# Fitting a minibinder to a RelE/ParE family toxin

A binder at this site faces a mixed surface: aromatic rings, prolines and a leucine lie among charged side chains and exposed backbone. Covering nonpolar groups releases water, but any polar group buried along with them needs a new partner. The target here was a type II toxin-antitoxin system RelE/ParE family toxin from Sphingomonas, and the binder was an 84-residue minibinder. All structures and outcomes below were computed, and none came from a binding measurement.

Target sequence: MIRLIWSTQAQQELLDIAEHYDGIDPDLANVIVDRVEASVSPLVEFPRLGAIIDRNGARKWRVPRTPFILLYDVTAERIEILSVSHARSDWAEP

Starting binder: DVVLSPKEEREFLQLMEDNGLDLANSGEALRFVKAFEPADFVEEKDKRTVKEVADILEKEGKKMSEKEIIKLMKRFYKVVALFR

Predicted complex (target, then binder):
């Protein structure tokens, strides 16, 4: 059985996301957090589902119906969610 | 029926290999499809695809050839691609 854990950085990023949306609409904040947390369930069974994104073997996993992407890595013992980031915040434009 | 581009076919095959999936084994294919039955964040059309593929594999999978299972799993890859 492979363990899935959230890094300290990913936990803080999820908190920051929750605070941001709570300032807009607290119900939306709950929905977003729930979607992020729920999106990882296929990875527990099949850790190598995410697309490899760099030479170190880190993988990405999109959170459906949100703008967020998870970065994670896989070892023999665990899956670690490394970050939760906005897919388009730095380069999206009309 | 779903037609995958050459790029999509390479990605599909790589995904199967990376996860050690034996498509000659309908039970393994079913287990893979069922991992994507998340209730609340996929669109209804994608939920129907997951359910239809799982139902076919459960009811007829042991009688299906590897070629037939692969064709069915290509339909399912469109769901997997949403997360990639």
């Amino acid at each position: 059985m492979i363990r899935l854990i959230w890094s300290t950085q990913a936990q803080q990023e999820l908190l920051d996301i929750a605070e941001h949306y709570d300032g807009i609409d607290p119900d939306l904040a709950n929905v977003i957090v729930d979607r992020v947390e729920a999106s990882v369930s296929p990875l527990v069974e099949f850790p190598r589902l995410g697309a490899i994104i760099d030479r170190n073997g880190a993988r990405k996993w999109r959170v459906p119906r949100t703008p967020f992407i998870l970065l994670y890595d896989v070892t023999a013992e665990r899956i670690e969610i490394l970050s939760v980031s906005h897919a388009r915040s730095d380069w999206a434009e009309p | 029926d779903v037609v995958l581009s050459p790029k999509e076919e390479r990605e599909f095959l790589q995904l199967m290999e990376d996860n050690g999936l034996d498509l000659a084994n309908s039970g393994e294919a079913l287990r893979f499809v069922k991992a994507f039955e998340p209730a609340d964040f996929v669109e209804e059309k994608d939920k129907r695809t997951v359910k239809e593929v799982a139902d076919i594999l459960e009811k007829e999978g042991k009688k299906m050839s590897e070629k037939e299972i692969i064709k069915l799993m290509k339909r399912f890859y469109k769901v997997v691609a949403l997360f990639r």

In the starting model, binder residues L15 and N19 of helix 1, L21 of the next loop, and R31, F32, A35 and F36 of helix 2 gathered around target F46 and L49. Binder R31 also formed a salt bridge with target E45. The binder's loop residue F41 lay against target A38, S39 and P64, while its terminal F83 and R84 met the target's W61 strand and L49 loop.

## The aromatic contacts

Trial 1, F41Y/R84Y, came out about level with the starting design in the prediction. In the binder's loop, Y41 still touched target A38 and S39 but lost P64. At the terminus, Y84 kept arginine's contact with target A51 and its hydrogen bond to the L49 backbone, and added packing against L49, G50 and W61. Elsewhere, binder A35 gained target E45, while binder N19 and F36 lost packing on target R48 and L49, respectively. Gains and losses may have cancelled, and neither change was kept.

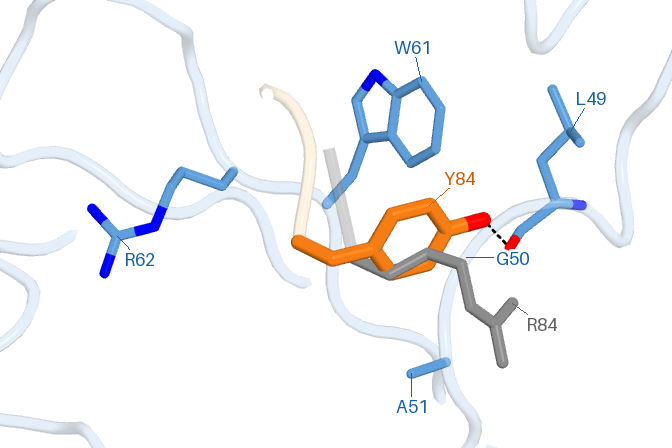
R84Y near target L49, G50, A51 and W61, with the old side chain in gray, the new one in orange and target residues in blue. Each close-up shows one of several predicted models, with close polar atoms joined by dashes; a bond that most other predictions lack is treated as absent in the text.

Trial 2 made F41W, and the prediction again showed no clear difference from the start. Tryptophan met the same target residues as phenylalanine, A38, S39 and P64, while binder L21 lost touch with target F46. The larger ring apparently found nothing more to use, and F41 stayed.

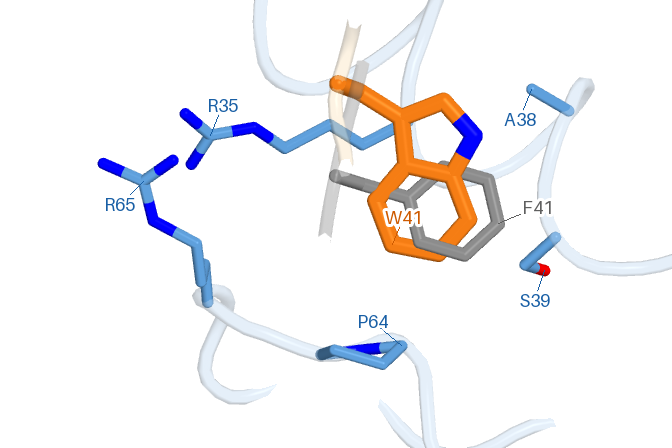
F41W beside target A38, S39 and P64.

In trial 3, F36K came out far behind the start in the prediction. This helix 2 phenylalanine had rested on target P42, L49 and W61, and the lysine variant could not be placed reliably on the target. Putting a charge among those nonpolar side chains probably cost hydration without offering a partner in return.

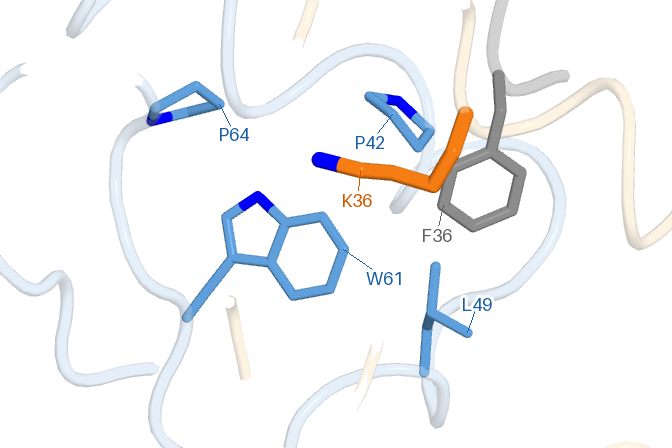
F36K with target P42, L49, W61 and P64.

Trial 4, F83L at the end of helix 4, was predicted to be roughly even with the start and was not kept. Leucine preserved both the packing on target W61 and P64 and the backbone-to-backbone hydrogen bond with target R62. An aromatic ring therefore seemed unnecessary here.

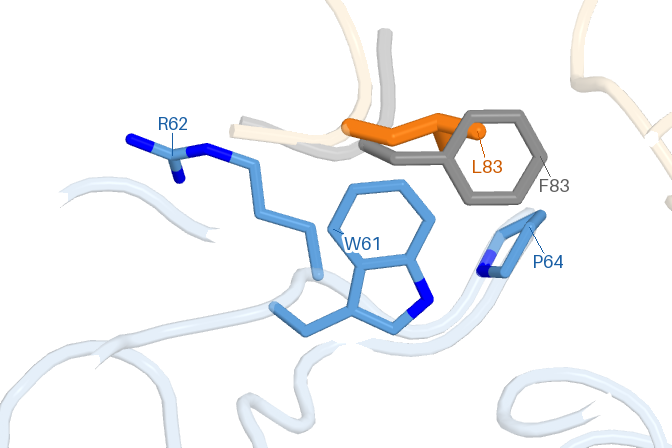
F83L next to target W61, R62 and P64.

## The arginines at the rim

With D18Y, trial 5 finished about level with the start in the prediction. The helix 1 aspartate had only grazed target R48 and R59, whereas tyrosine lay against both and hydrogen-bonded to R59. However, binder N19 lost its packing on target F46, and binder K45 came close to the like-charged target R65. These costs may have offset the new contacts, and D18 remained.

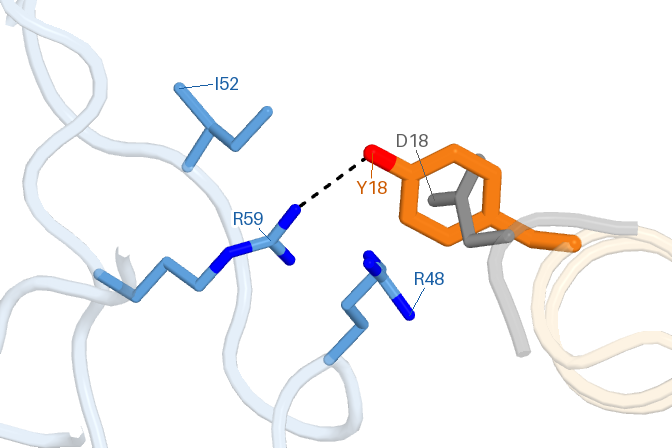
D18Y among target R48, I52 and R59.

Trial 6 introduced V42L and came out ahead of the start in the prediction. Valine, in the loop after helix 2, had made no steady contact with the target. Leucine reached target P64 and formed a backbone hydrogen bond to target R65. Its extra length plausibly let it cover the proline ring while the loop settled against the target. This design became the running best.

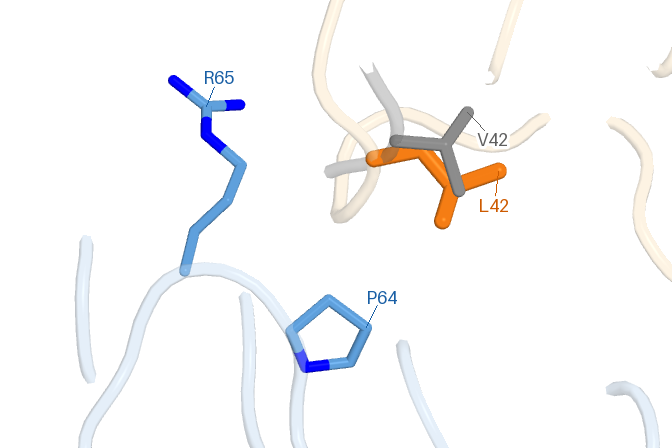
V42L alongside target P64 and R65.

## The central patch and neighbouring strand

Trial 7 combined L15F/F83R, which fell far behind the running best in the prediction. Binder L15 had touched target L49, and binder F83 had covered target W61 and P64, but the variant gave no dependable arrangement of the two proteins. Crowding at position 15 and a charge on the nonpolar surface facing position 83 were both possible causes, and the pair could not separate them.

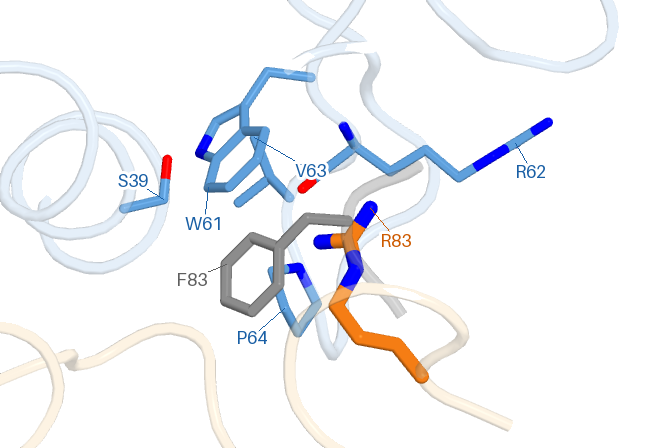
F83R laid onto the earlier design's pose, near target W61, R62 and P64.

In trial 8, the prediction put F32M/F36H far behind the running best. These helix 2 rings had shared target L49, with F32 also on target F46 and F36 on target P42 and W61. The variant's position on the target was uncertain. Histidine is smaller and more polar than phenylalanine and may have suited the patch poorly, though this trial alone could not assign blame.

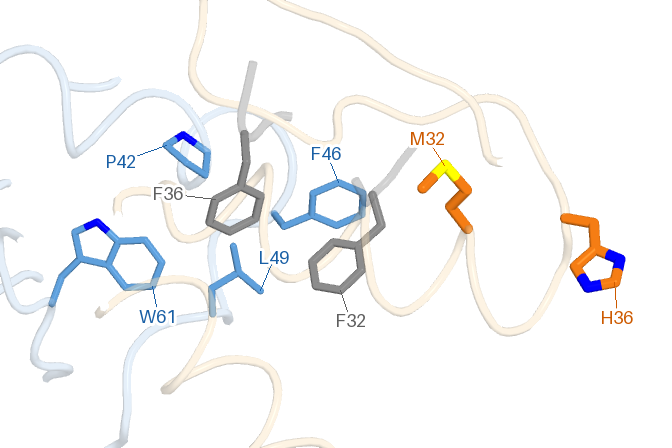
F32M/F36H superimposed on the earlier design's pose, with target P42, F46, L49 and W61.

Trial 9, F83G, came out far behind in the prediction. Glycine lost the packing on target W61 and P64 and the backbone bond with R62, and merely brushed R65. The binder shifted: its L42 left target P64, and its R84 lost target A51 and the bond to the L49 backbone. Glycine can make the same backbone bonds as phenylalanine, so the side chain had probably been holding the terminus in position to form them.

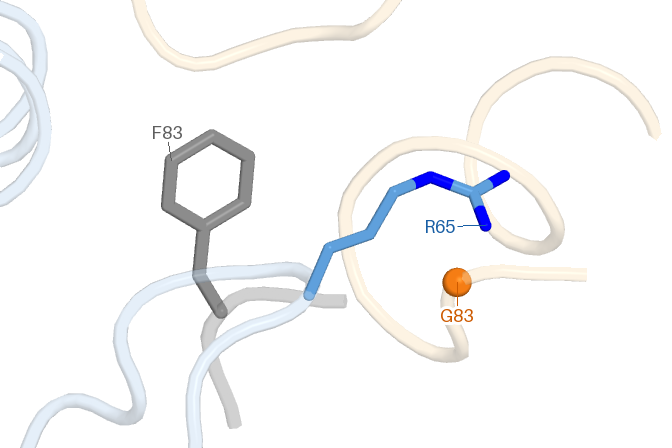
F83G near target R65, with the old binder laid onto the new pose.

Trial 10 made N19W in helix 1 and ended behind the running best in the prediction. Asparagine had touched target F46 and R48 and hydrogen-bonded to the R48 backbone. Tryptophan lay against R48 and L49, giving up both F46 and that bond. A small polar group matched to exposed backbone seemed more useful here than a broad ring.

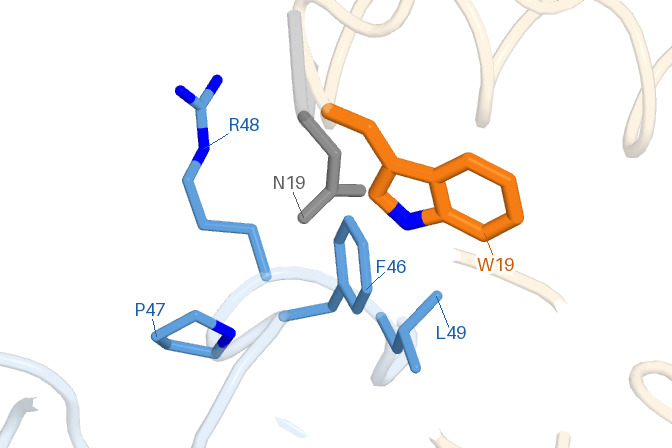
N19W beside target F46, P47, R48 and L49.

For trial 11, F32Y/D40N, the predicted result was far behind the running best. Binder F32 had nestled against target F46 and L49, while the loop residue D40 had scarcely reached target R65. No trustworthy complex emerged for the variant. Burying tyrosine's hydroxyl may have been costly, but removing the loop's negative charge could also have mattered.

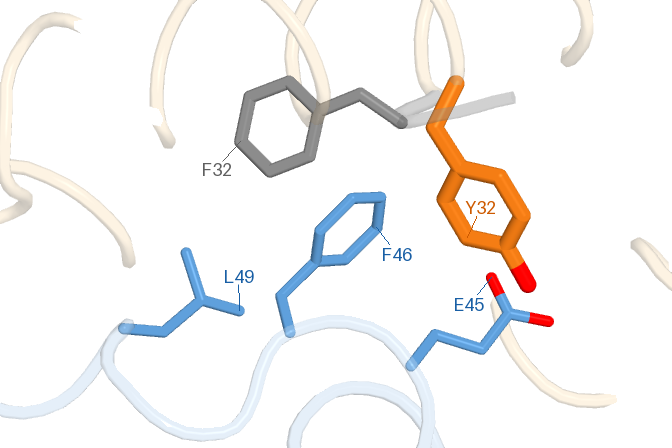
F32Y with target E45, F46 and L49.

Trial 12 paired D40L/L82A and landed far behind in the prediction, with no well-defined placement on the target. Binder D40 had made only glancing contact with target R65, as had L82 of helix 4 with target R62. Those contacts did not explain so large a loss; an effect on the binder's own shape was one possibility.

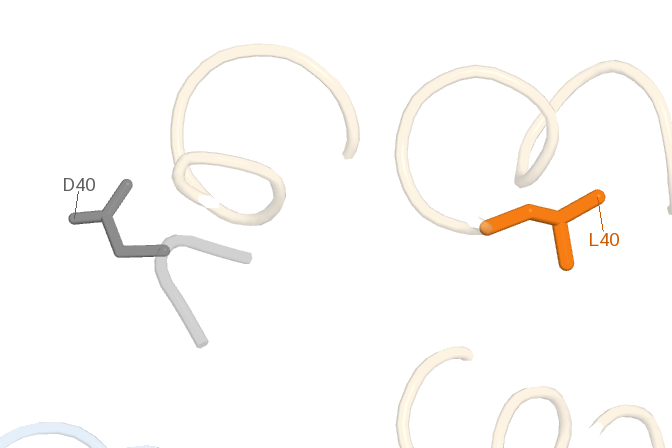
D40L overlaid on the earlier design's pose, with no target residue near enough to draw.

Trial 13 repeated F36K, now in the design carrying V42L, and it came out far behind that design in the prediction. Replacing the ring that covered target P42, L49 and W61 again left the binding mode unresolved. The added loop contact evidently could not compensate.

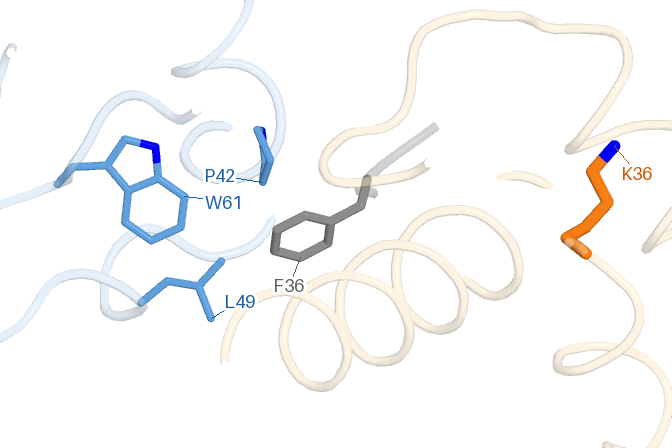
F36K laid onto the earlier design's pose, among target P42, L49 and W61.

In trial 14, F83M/R84W ran about even with the running best in the prediction. Methionine retained the packing on target W61 and P64 and the backbone bond with R62. Binder W84 still touched target A51 but lacked arginine's hydrogen bonds to target L49 and R62. Binder R31 also lost its salt bridge to target E45, and binder L42 its contact with target P64. The contacts left it unclear why these losses cost so little, and the pair was not carried forward.

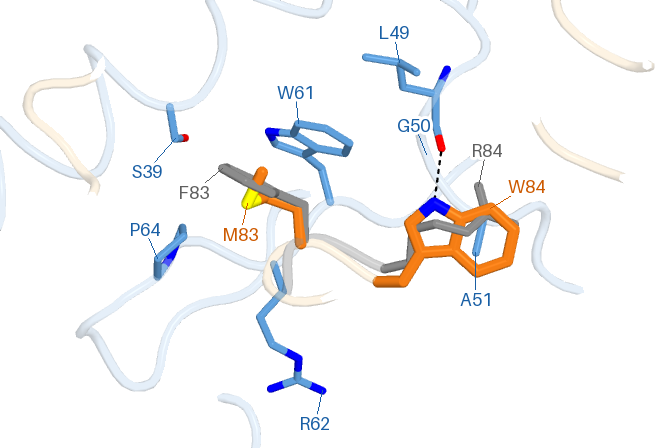
F83M/R84W near target L49, A51, W61, R62 and P64.

Trial 15 made F32M alone, which moved ahead of the running best in the prediction. Methionine touched target F46 and L49 just as phenylalanine had, so the contacts did not explain the gain, although a flexible nonpolar chain may have fitted more comfortably. The result also pointed to F36H, alone or in combination, as the trouble in trial 8. The running best now carried F32M/V42L.

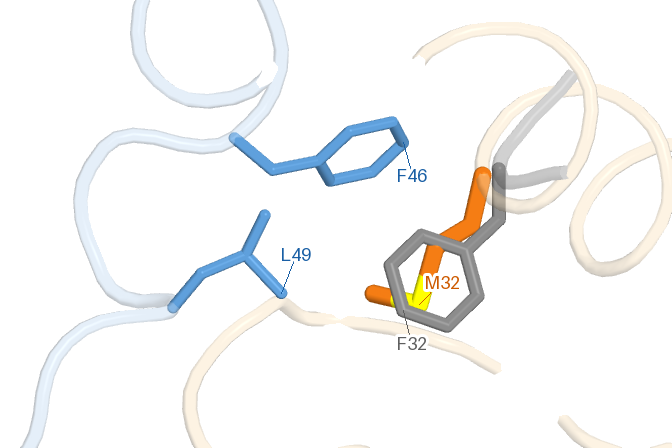
F32M against target F46 and L49.

Trial 16, F83Y/R84F, came out far behind this new running best in the prediction, and its complex could not be modelled with confidence. Binder F83 had covered target W61 and P64, while binder R84 had touched target A51 and made hydrogen bonds to L49, K60 and R62. Other aromatics had been tolerated at position 84, which cast suspicion on the Y83 hydroxyl, but neither change was tested alone.

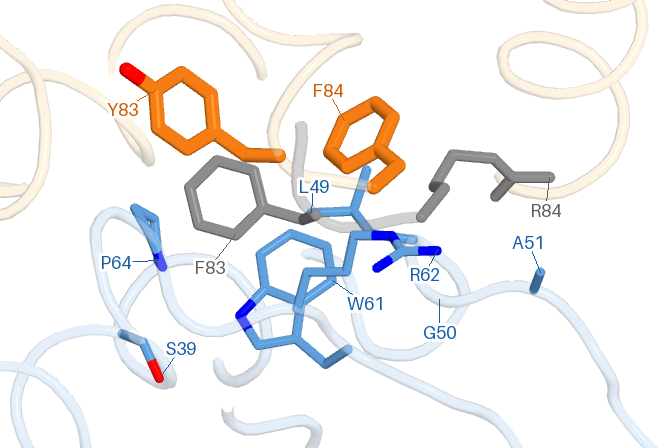
F83Y/R84F with target L49, A51, W61, R62 and P64.

With F83V, trial 17 dropped behind the running best in the prediction. Valine still met target W61 and P64 and kept the backbone bond with R62, but binder R84 lost its backbone bond to target K60. Being short and branched near the backbone, valine may have filled the space less well than phenylalanine, leucine or methionine.

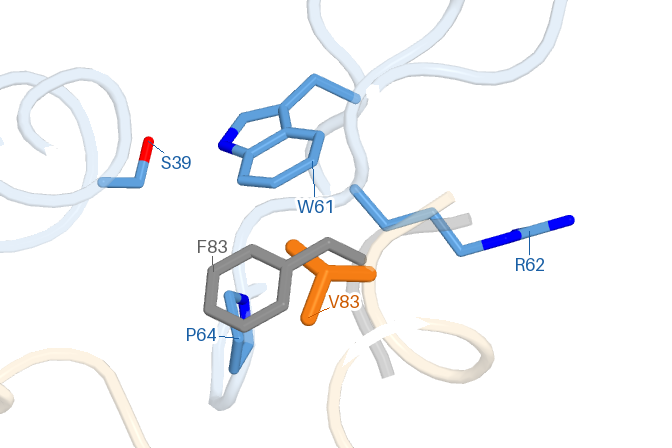
F83V beside target S39, W61, R62 and P64.

## The loop after helix 2

Trial 18 combined A39L/L72V and came out ahead of the running best in the prediction. Binder A39 had lacked a steady target contact, whereas leucine reached target P42. Position 72, in helix 4, had no steady contact before or after. Within the loop, binder F41 gained a backbone hydrogen bond to target R65 as binder D40 lost one, and F41 gave up a contact with target P42. Covering the proline with leucine was a plausible benefit, but an internal effect of L72V could not be excluded. Both changes were kept.

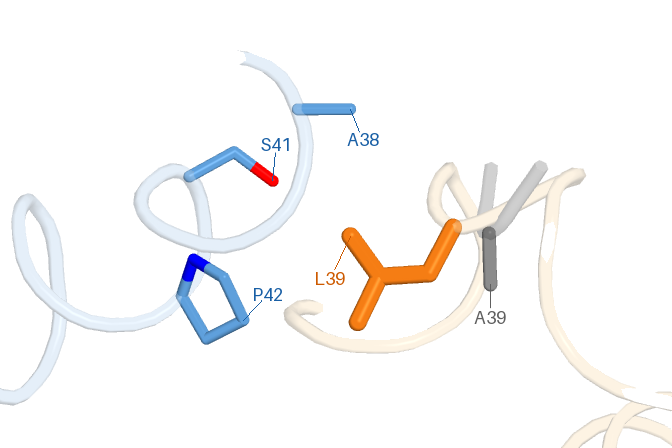
A39L near target A38, S41 and P42.

## The whole interface

The overall best design carried F32M/A39L/V42L/L72V. It came out far ahead of the start in the prediction, with a confidently modelled interface.

Final binder: DVVLSPKEEREFLQLMEDNGLDLANSGEALRMVKAFEPLDFLEEKDKRTVKEVADILEKEGKKMSEKEIIKVMKRFYKVVALFR

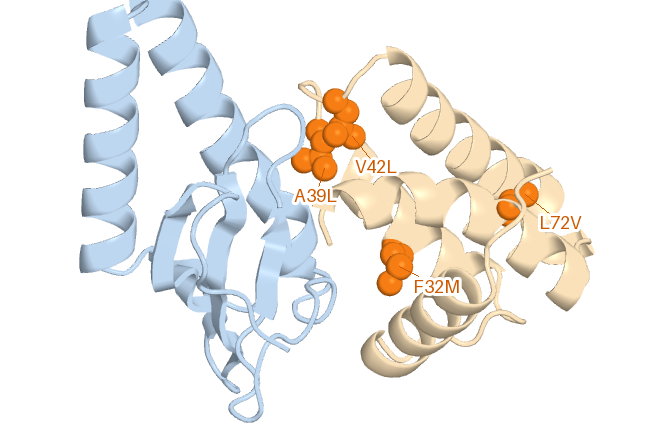
The final complex, with the target in pale blue, the binder in pale orange and side chains that differ from the start as orange spheres.

Against this target, the predictions favored nonpolar cover over P42, F46, L49, W61 and P64. On the binder, that meant phenylalanine at position 36 and methionine in preference to phenylalanine at 32, flanked by L15, L21 and A35. Position 83 called for a sizeable nonpolar side chain supporting the backbone bond to target R62: phenylalanine and leucine served, as did methionine alongside R84W. In the binder's loop, the favored arrangement was an aromatic at 41, leucine at 42 reaching target P64, and leucine at 39, tested only with L72V, reaching target P42.

Around that center, the predictions favored keeping binder N19 with its hydrogen bond to the target backbone, while larger rings at binder positions 18, 41 and 84 brought no clear gain. They argued against lysine at 36, glycine or valine at 83, and tryptophan at 19. Paired changes also gave less certain warnings against histidine at 36, tyrosine at 32, arginine or tyrosine at 83, and replacing binder L15, D40 or L82.